Target, a pyridoxamine 5'-phosphate oxidase family protein from Yinghuangia sp. ASG 101: MACDGSPVRLPRLMEASDTEAWRLLDRTEYGHAVVTLHGFPAVRPAGHLLDHDSLVVRTALPPDLLTTAGDRPSPLAYHVHEIDPTSGNGWEVTVLGLAEPIADPRAEARYRVSLPGWTHGHYDTVLRLHPHTVTGFRLGHPLSLVPDACPVGVR

Starting minibinder, 65 residues: RRRFRFRFEIDGDDSEIDLIALYRVLRQFYEFLKELYGDDNEEVRNFYRILRAVSAEIRKQARRS

Predicted structure:
Amino acid sequence: MACDGSPVRLPRLMEASDTEAWRLLDRTEYGHAVVTLHGFPAVRPAGHLLDHDSLVVRTALPPDLLTTAGDRPSPLAYHVHEIDPTSGNGWEVTVLGLAEPIADPRAEARYRVSLPGWTHGHYDTVLRLHPHTVTGFRLGHPLSLVPDACPVGVR
Amino acid sequence: RRRFRFRFEIDGDDSEIDLIALYRVLRQFYEFLKELYGDDNEEVRNFYRILRAVSAEIRKQARRS
């Protein structure tokens, strides 16, 4: 008999608080940026850091694709996850918001030094993502998400 | 470099992106675009078509088992 004897093997999505989602972002360096490119979705690798209430994102996008709307910020989804491929347990965070170029060249240069880069990437765009919505989930079995639950010492 | 035409563009190793996780992100982004631009916007409608395609692919892979 398994630990809990349950036939349930399917992972559950448990919503994480905003505070937990920001902590998960703060302890990670890499994710993926989702944008619209010529009217269609495009997904690109990216690095990030937190700066007060926003994310600074360094992404593998052509510099002129997100900023062609002139002075208006562009929609962007930023996604980070850590999922154990063996158990399927883990978490994910998605930040939806508006991204804009870093106007101050000195600030932009400082962010580039602090952000992970690619050794053979051809695109290298640094953006500020202003969050509109932060959504976090934990993936796991119900008992593995209960504090002090497994093993409970009762079963 | 490999790309999925008319579904979505993924740069890098396509095998690293879980299709279900991708669907969740795209759906969230679609709802955001819809909020910003409205249902009648061409980008929003294109995004909807891609979501349907990803959903269909997920169902197809599930039937394989």

The site consists mostly of target strands. The binder's first helix lays Phe29 and Phe32 on a largely nonpolar patch around target Pro75 and Leu96, while its second helix meets target Phe40 and Pro41. All structures and outcomes here are computed predictions, untested by experiment. Each candidate makes replacements in the best binder so far, the incumbent, and is compared with it.

## Candidate 1: positions 25 and 47

Val25 to Ala and Phe47 to Thr give a predicted gain. Ala25, in the first helix, still touches target His79, and Thr47, in the second, still touches target Pro41. Binder Phe8 now reaches target Val43. Smaller side chains may let the binder settle closer, though neither replacement is tested alone. Both carry forward.

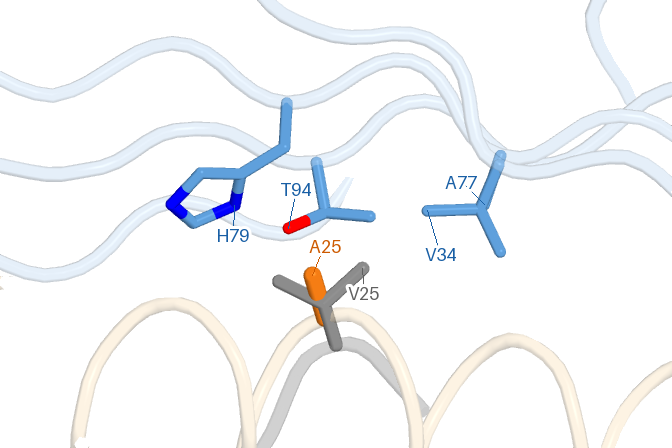
Val25 to Ala near target Val34, Ala77, His79 and Thr94, with the old side chain gray, the new one orange and target residues blue. Dashes in these pictures mark polar contacts in a single prediction; the discussion ignores those that don't recur across predictions.

## Candidate 2: positions 18, 37 and 46

Asp18 to His, Tyr37 to Phe and Asn46 to Gln leave the prediction about level. In the first helix, His18 hydrogen-bonds to target His81, and Phe37 extends from target Pro75 to Arg72 and Pro73. In the second, Gln46 lacks the hydrogen bond Asn46 makes to the backbone of target Gly39. These effects may cancel, and the incumbent stays.

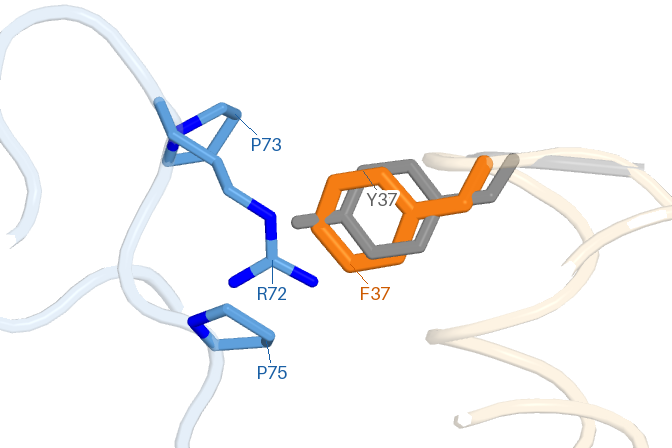
Tyr37 to Phe beside target Arg72, Pro73 and Pro75.

## Candidate 3: positions 6 and 50

Phe6 to Asn and Ile50 to Ala make little predicted difference. Loop position 6 hardly engages the target either way. Ala50 gives up most of the second helix's isoleucine packing against target Phe40 and Pro41, while binder Glu9 and Asp11 gain backbone hydrogen bonds to target Val43, perhaps compensating. Neither replacement is adopted here.

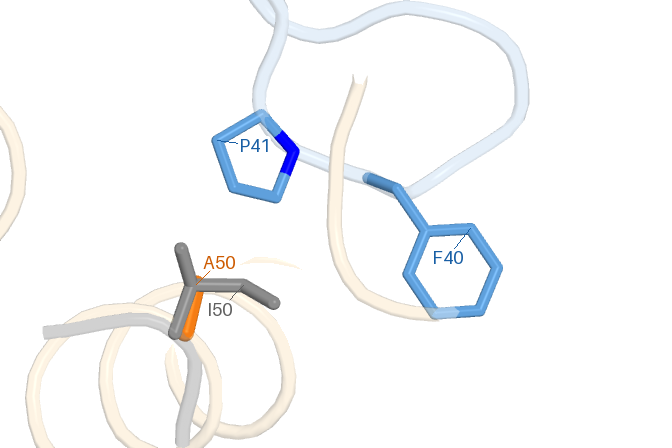
Ile50 to Ala beside target Phe40 and Pro41.

## Candidate 4: positions 6, 17, 18 and 37

A predicted gain follows from Phe6 to Asn, Ile17 to Val, Asp18 to His and Tyr37 to Phe. Asn6 stays off the target, and Val17 preserves contact with target Ile83 and Pro85. His18 rests against target His81, which aspartate only grazes. Phe37 again spans target Arg72, Pro73 and Pro75, and binder Glu43 forms a salt bridge to that arginine.

Unlike candidate 2, this design retains Asn46, which may help, but no single replacement can claim the credit. All four enter the incumbent.

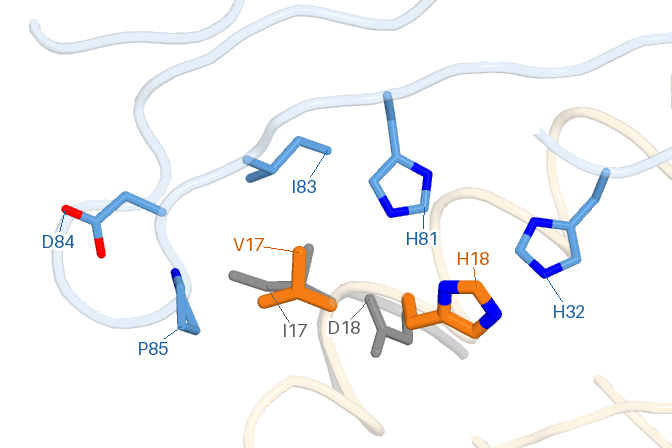
Ile17 to Val and Asp18 to His near target His32, His81, Ile83, Asp84 and Pro85.

## Candidate 5: positions 7, 11 and 26

Arg7 to Gly, Asp11 to Pro and Leu26 to Ile yield a predicted gain. Gly7 drops a loop contact with target Phe40. At loop position 11, where aspartate makes no lasting contact, proline lies against target Val43, Arg44 and Pro45. Its ring offers nonpolar surface and may also stiffen the loop. In the first helix, Ile26 trades target Pro41 for Val34 and Val43, while binder Phe8 picks up that proline. All three are kept.

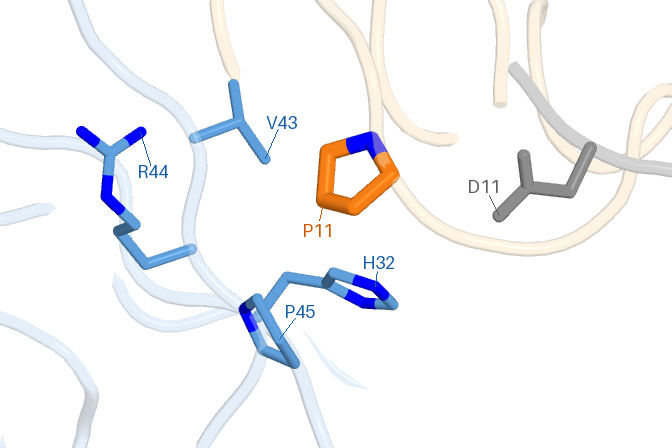
Asp11 to Pro near target His32, Val43, Arg44 and Pro45, with the old binder laid onto the new pose.

## Candidate 6: positions 20 and 32

Ile20 to Asn with Phe32 to Gln brings a large predicted loss. No reliable pose emerges. In the incumbent's first helix, Ile20 touches target Leu10, and Phe32 covers target Pro75, Leu96, Gly97, Leu98 and His132. Polar amides are probably poor substitutes on such nonpolar surfaces. The incumbent stands.

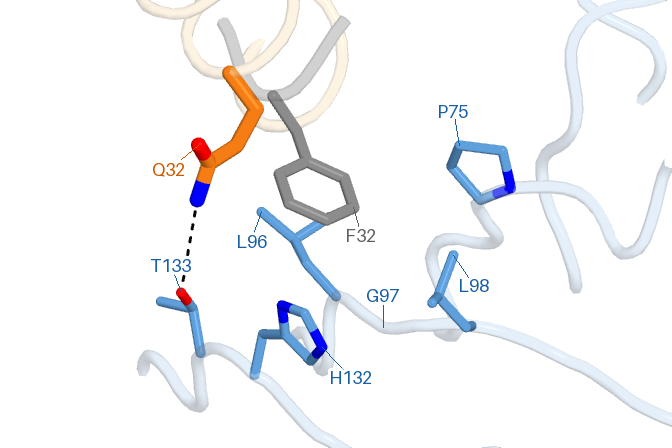
Phe32 to Gln near target Pro75, Leu96, Gly97, Leu98, His132 and Thr133.

## Candidate 7: positions 32, 46 and 50

With Phe32 to Ile, Asn46 to Ile and Ile50 to Phe, the predicted loss is large. The complex cannot be modelled with confidence. Isoleucine is nonpolar but lacks the broad ring of Phe32, and its side chain cannot replace the hydrogen bond from Asn46 to target Gly39. Phe50 might also crowd target Pro41. The causes are inseparable, and nothing is kept.

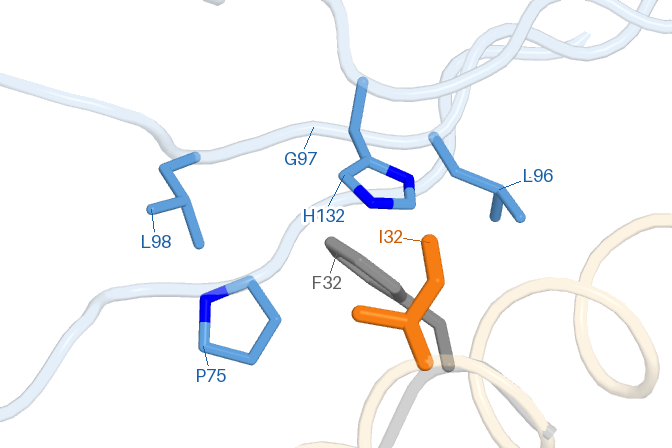
Phe32 to Ile near target Pro75, Leu96, Gly97, Leu98 and His132, with the variant laid onto the earlier pose.

## Candidate 8: positions 8 and 29

Phe8 to Val and Phe29 to Leu produce a large predicted loss. On the binder's second strand, valine loses the ring's hold on target Pro41, Ala42 and Val43. Leu29 keeps target Val34, Val35, Pro75 and Leu76 but misses Ala77. Binder Pro11 also slips off target Val43 and Pro45, suggesting that the rings help seat other residues. Both phenylalanines stay.

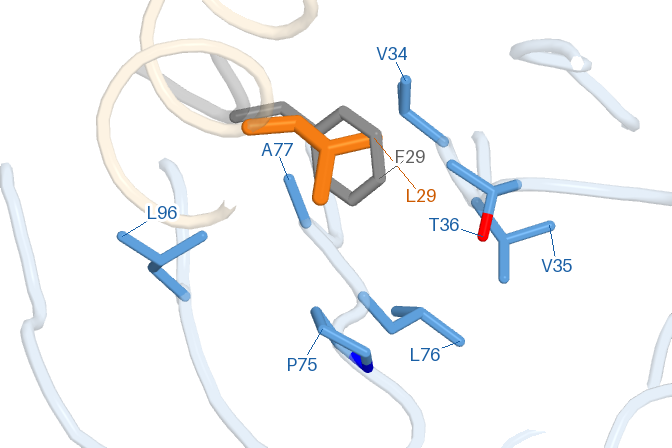
Phe29 to Leu among target Val34, Val35, Thr36, Pro75, Leu76, Ala77 and Leu96.

## Candidate 9: positions 2, 8, 21 and 55

Arg2 to Ile, Phe8 to Val, Ala21 to Ser and Ser55 to Ala amount to a predicted loss. Positions 2 and 55 lie off the interface. Val8 only brushes target Phe40 and Pro41, making it a likely culprit. Ser21, in the first helix, adds hydrogen bonds to target His79 and Glu92, while binder His18 loses one to target His81. Extra hydrogen bonds do not ensure a better design, and the incumbent remains.

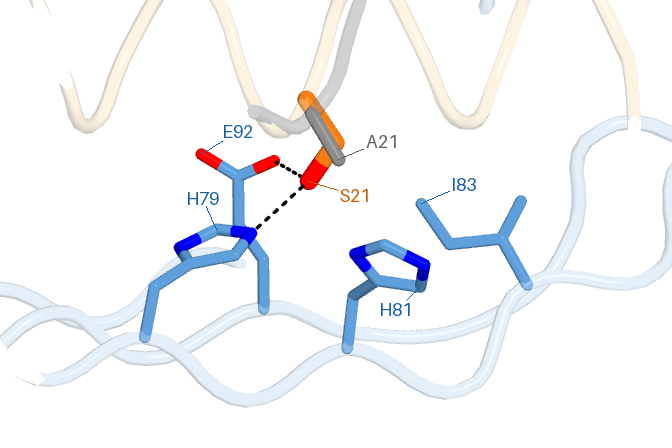
Ala21 to Ser near target His79, His81, Ile83 and Glu92.

## Candidate 10: positions 11, 26 and 47

The outcome of Pro11 to Ser, Ile26 to Val and Thr47 to Val is a predicted loss. Ser11 loses most of proline's packing, and the shorter Val26 scarcely reaches target Val34 and Val43. Val47 meets target Pro41 as threonine does. Thinner packing around target Val43 is a plausible cause. The candidate is set aside.

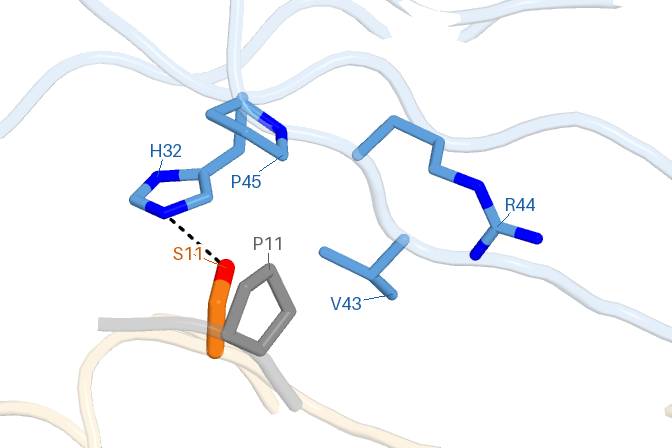
Pro11 to Ser near target His32, Val43, Arg44 and Pro45.

## Candidate 11: positions 37 and 62

Phe37 to Met and Ala62 to Arg register no clear predicted change. Met37 only skims target Pro75, and the salt bridge between binder Glu43 and target Arg72 disappears. Position 62, late in the second helix, stays clear of the target. The contacts around Arg72 thus seem dispensable. The incumbent is retained.

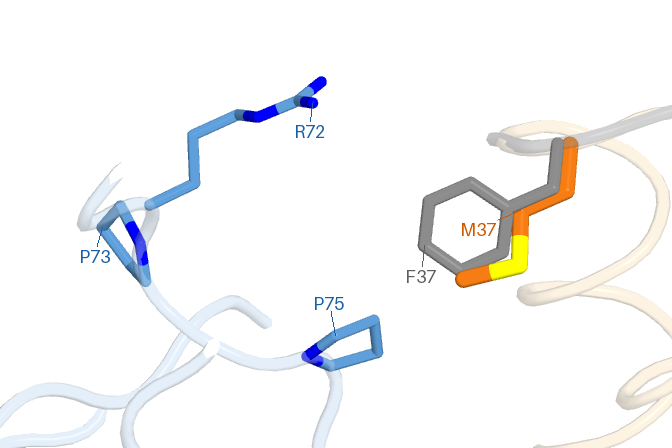
Phe37 to Met beside target Arg72, Pro73 and Pro75.

## Candidate 12: positions 22 and 29

Leu22 to Ala and Phe29 to Gln lead to a large predicted loss. The binder finds no dependable placement. Alanine is probably too short to fill the first-helix space that Leu22 occupies against target His32, Val43 and His79. Glutamine puts a polar group where Phe29 covers the nonpolar patch from target Val34 to Ala77. Either could be responsible, and neither is kept.

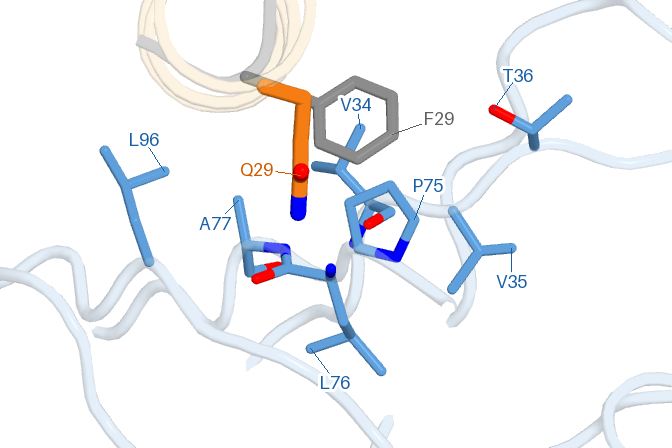
Phe29 to Gln among target Val34, Val35, Thr36, Pro75, Leu76, Ala77 and Leu96, with the variant laid onto the earlier pose.

## Candidate 13: positions 21 and 55

For Ala21 to Asp and Ser55 to Thr, the result is a large predicted loss. Asp21 abandons target His81, the pose shifts, and binder Pro11 and Val17 shed contacts. Since position 55 makes no steady contact, aspartate is the likelier cause, perhaps through its extra bulk and a negative charge near target Glu92. The incumbent holds.

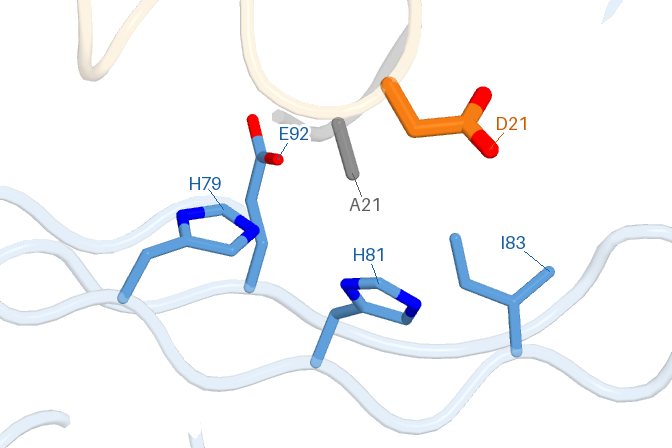
Ala21 to Asp near target His79, His81, Ile83 and Glu92.

## Candidate 14: positions 9, 21, 23 and 37

Glu9 to Asn, Ala21 to Gln, Tyr23 to His and Phe37 to Leu incur a large predicted loss. Strand position 9 and helix position 23 have little or no target contact, and Leu37 loses the contacts of Phe37. Gln21 reaches target His81 and Ile83, but the binder moves, loosening Phe8, Pro11 and Val17. As methionine is tolerated at 37, crowding at 21 is a reasonable suspect. None is adopted.

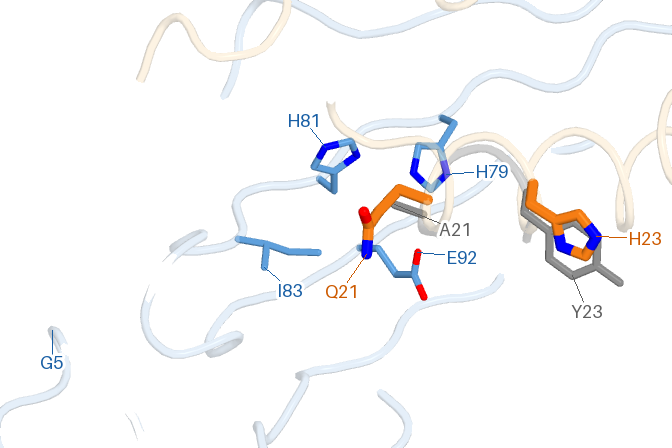
Ala21 to Gln and Tyr23 to His near target Gly5, His79, His81, Ile83 and Glu92.

## Candidate 15: positions 20 and 59

Ile20 to Val and Arg59 to Leu keep the prediction roughly even. Val20 no longer reaches target Leu10, and second-helix position 59 is outside the interface. The Leu10 contact appears minor, pointing toward Phe32 as the costlier replacement in candidate 6, although asparagine at 20 could do its own harm. The incumbent continues.

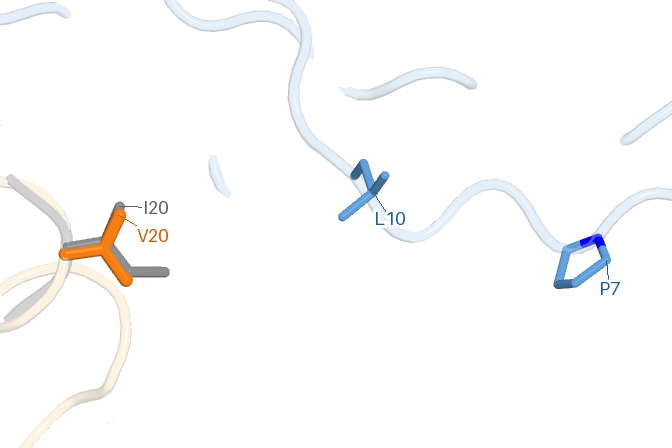
Ile20 to Val near target Pro7 and Leu10.

## Candidate 16: positions 35 and 43

Glu35 to Ser and Glu43 to Gly cause no appreciable predicted shift. First-helix Glu35 only grazes target His132, so little is lost there. Second-helix Gly43 gives up target Thr36 and the Arg72 salt bridge, and binder Phe37 loses target Arg72 and Pro73. As in candidate 11, this edge seems to contribute little, perhaps because water competes for the charges. The incumbent is unchanged.

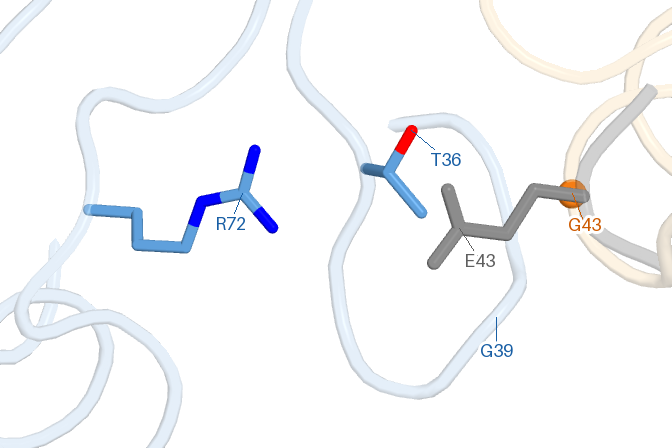
Glu43 to Gly near target Thr36, Gly39 and Arg72.

## What the predictions favor

The overall best is candidate 5, which includes the replacements from candidates 1 and 4. It shows a large predicted gain over the start and a confidently modelled interface.

Final sequence: RRRFRNGFEIPGDDSEVHLIALYRAIRQFYEFLKELFGDDNEEVRNTYRILRAVSAEIRKQARRS

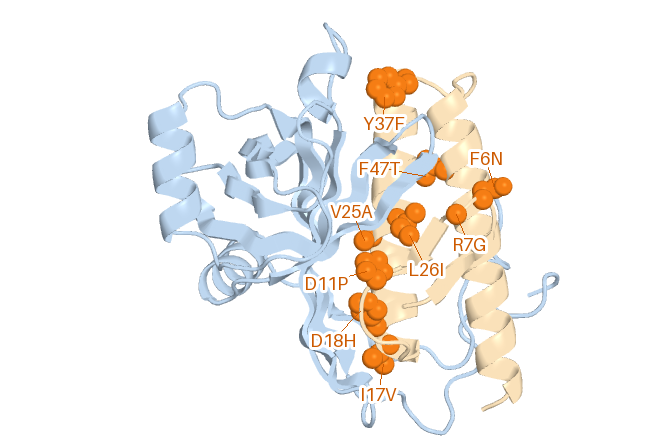
The final complex, with the target pale blue, the binder pale orange and side chains that differ from the start as orange spheres.

The predictions favor aromatic rings at binder positions 29 and 32, covering the target strands around Val34, Pro75 and Leu96. They also favor nonpolar packing around target Val43 from binder Phe8, Pro11, Leu22 and Ile26. Small residues suit positions 21 and 25, facing target His81 and His79, with binder His18 alongside. Binder Arg24 pairs with target Glu92, and binder Gln28 hydrogen-bonds to target Thr94 and Thr135, though neither position is varied.

Positions 20, 37, 43 and 50 tolerate some loss of contact. Since replacements always come in groups, these preferences are inferences. They argue against shrinking the main nonpolar side chains, making them polar, or putting anything larger or charged in place of Ala21.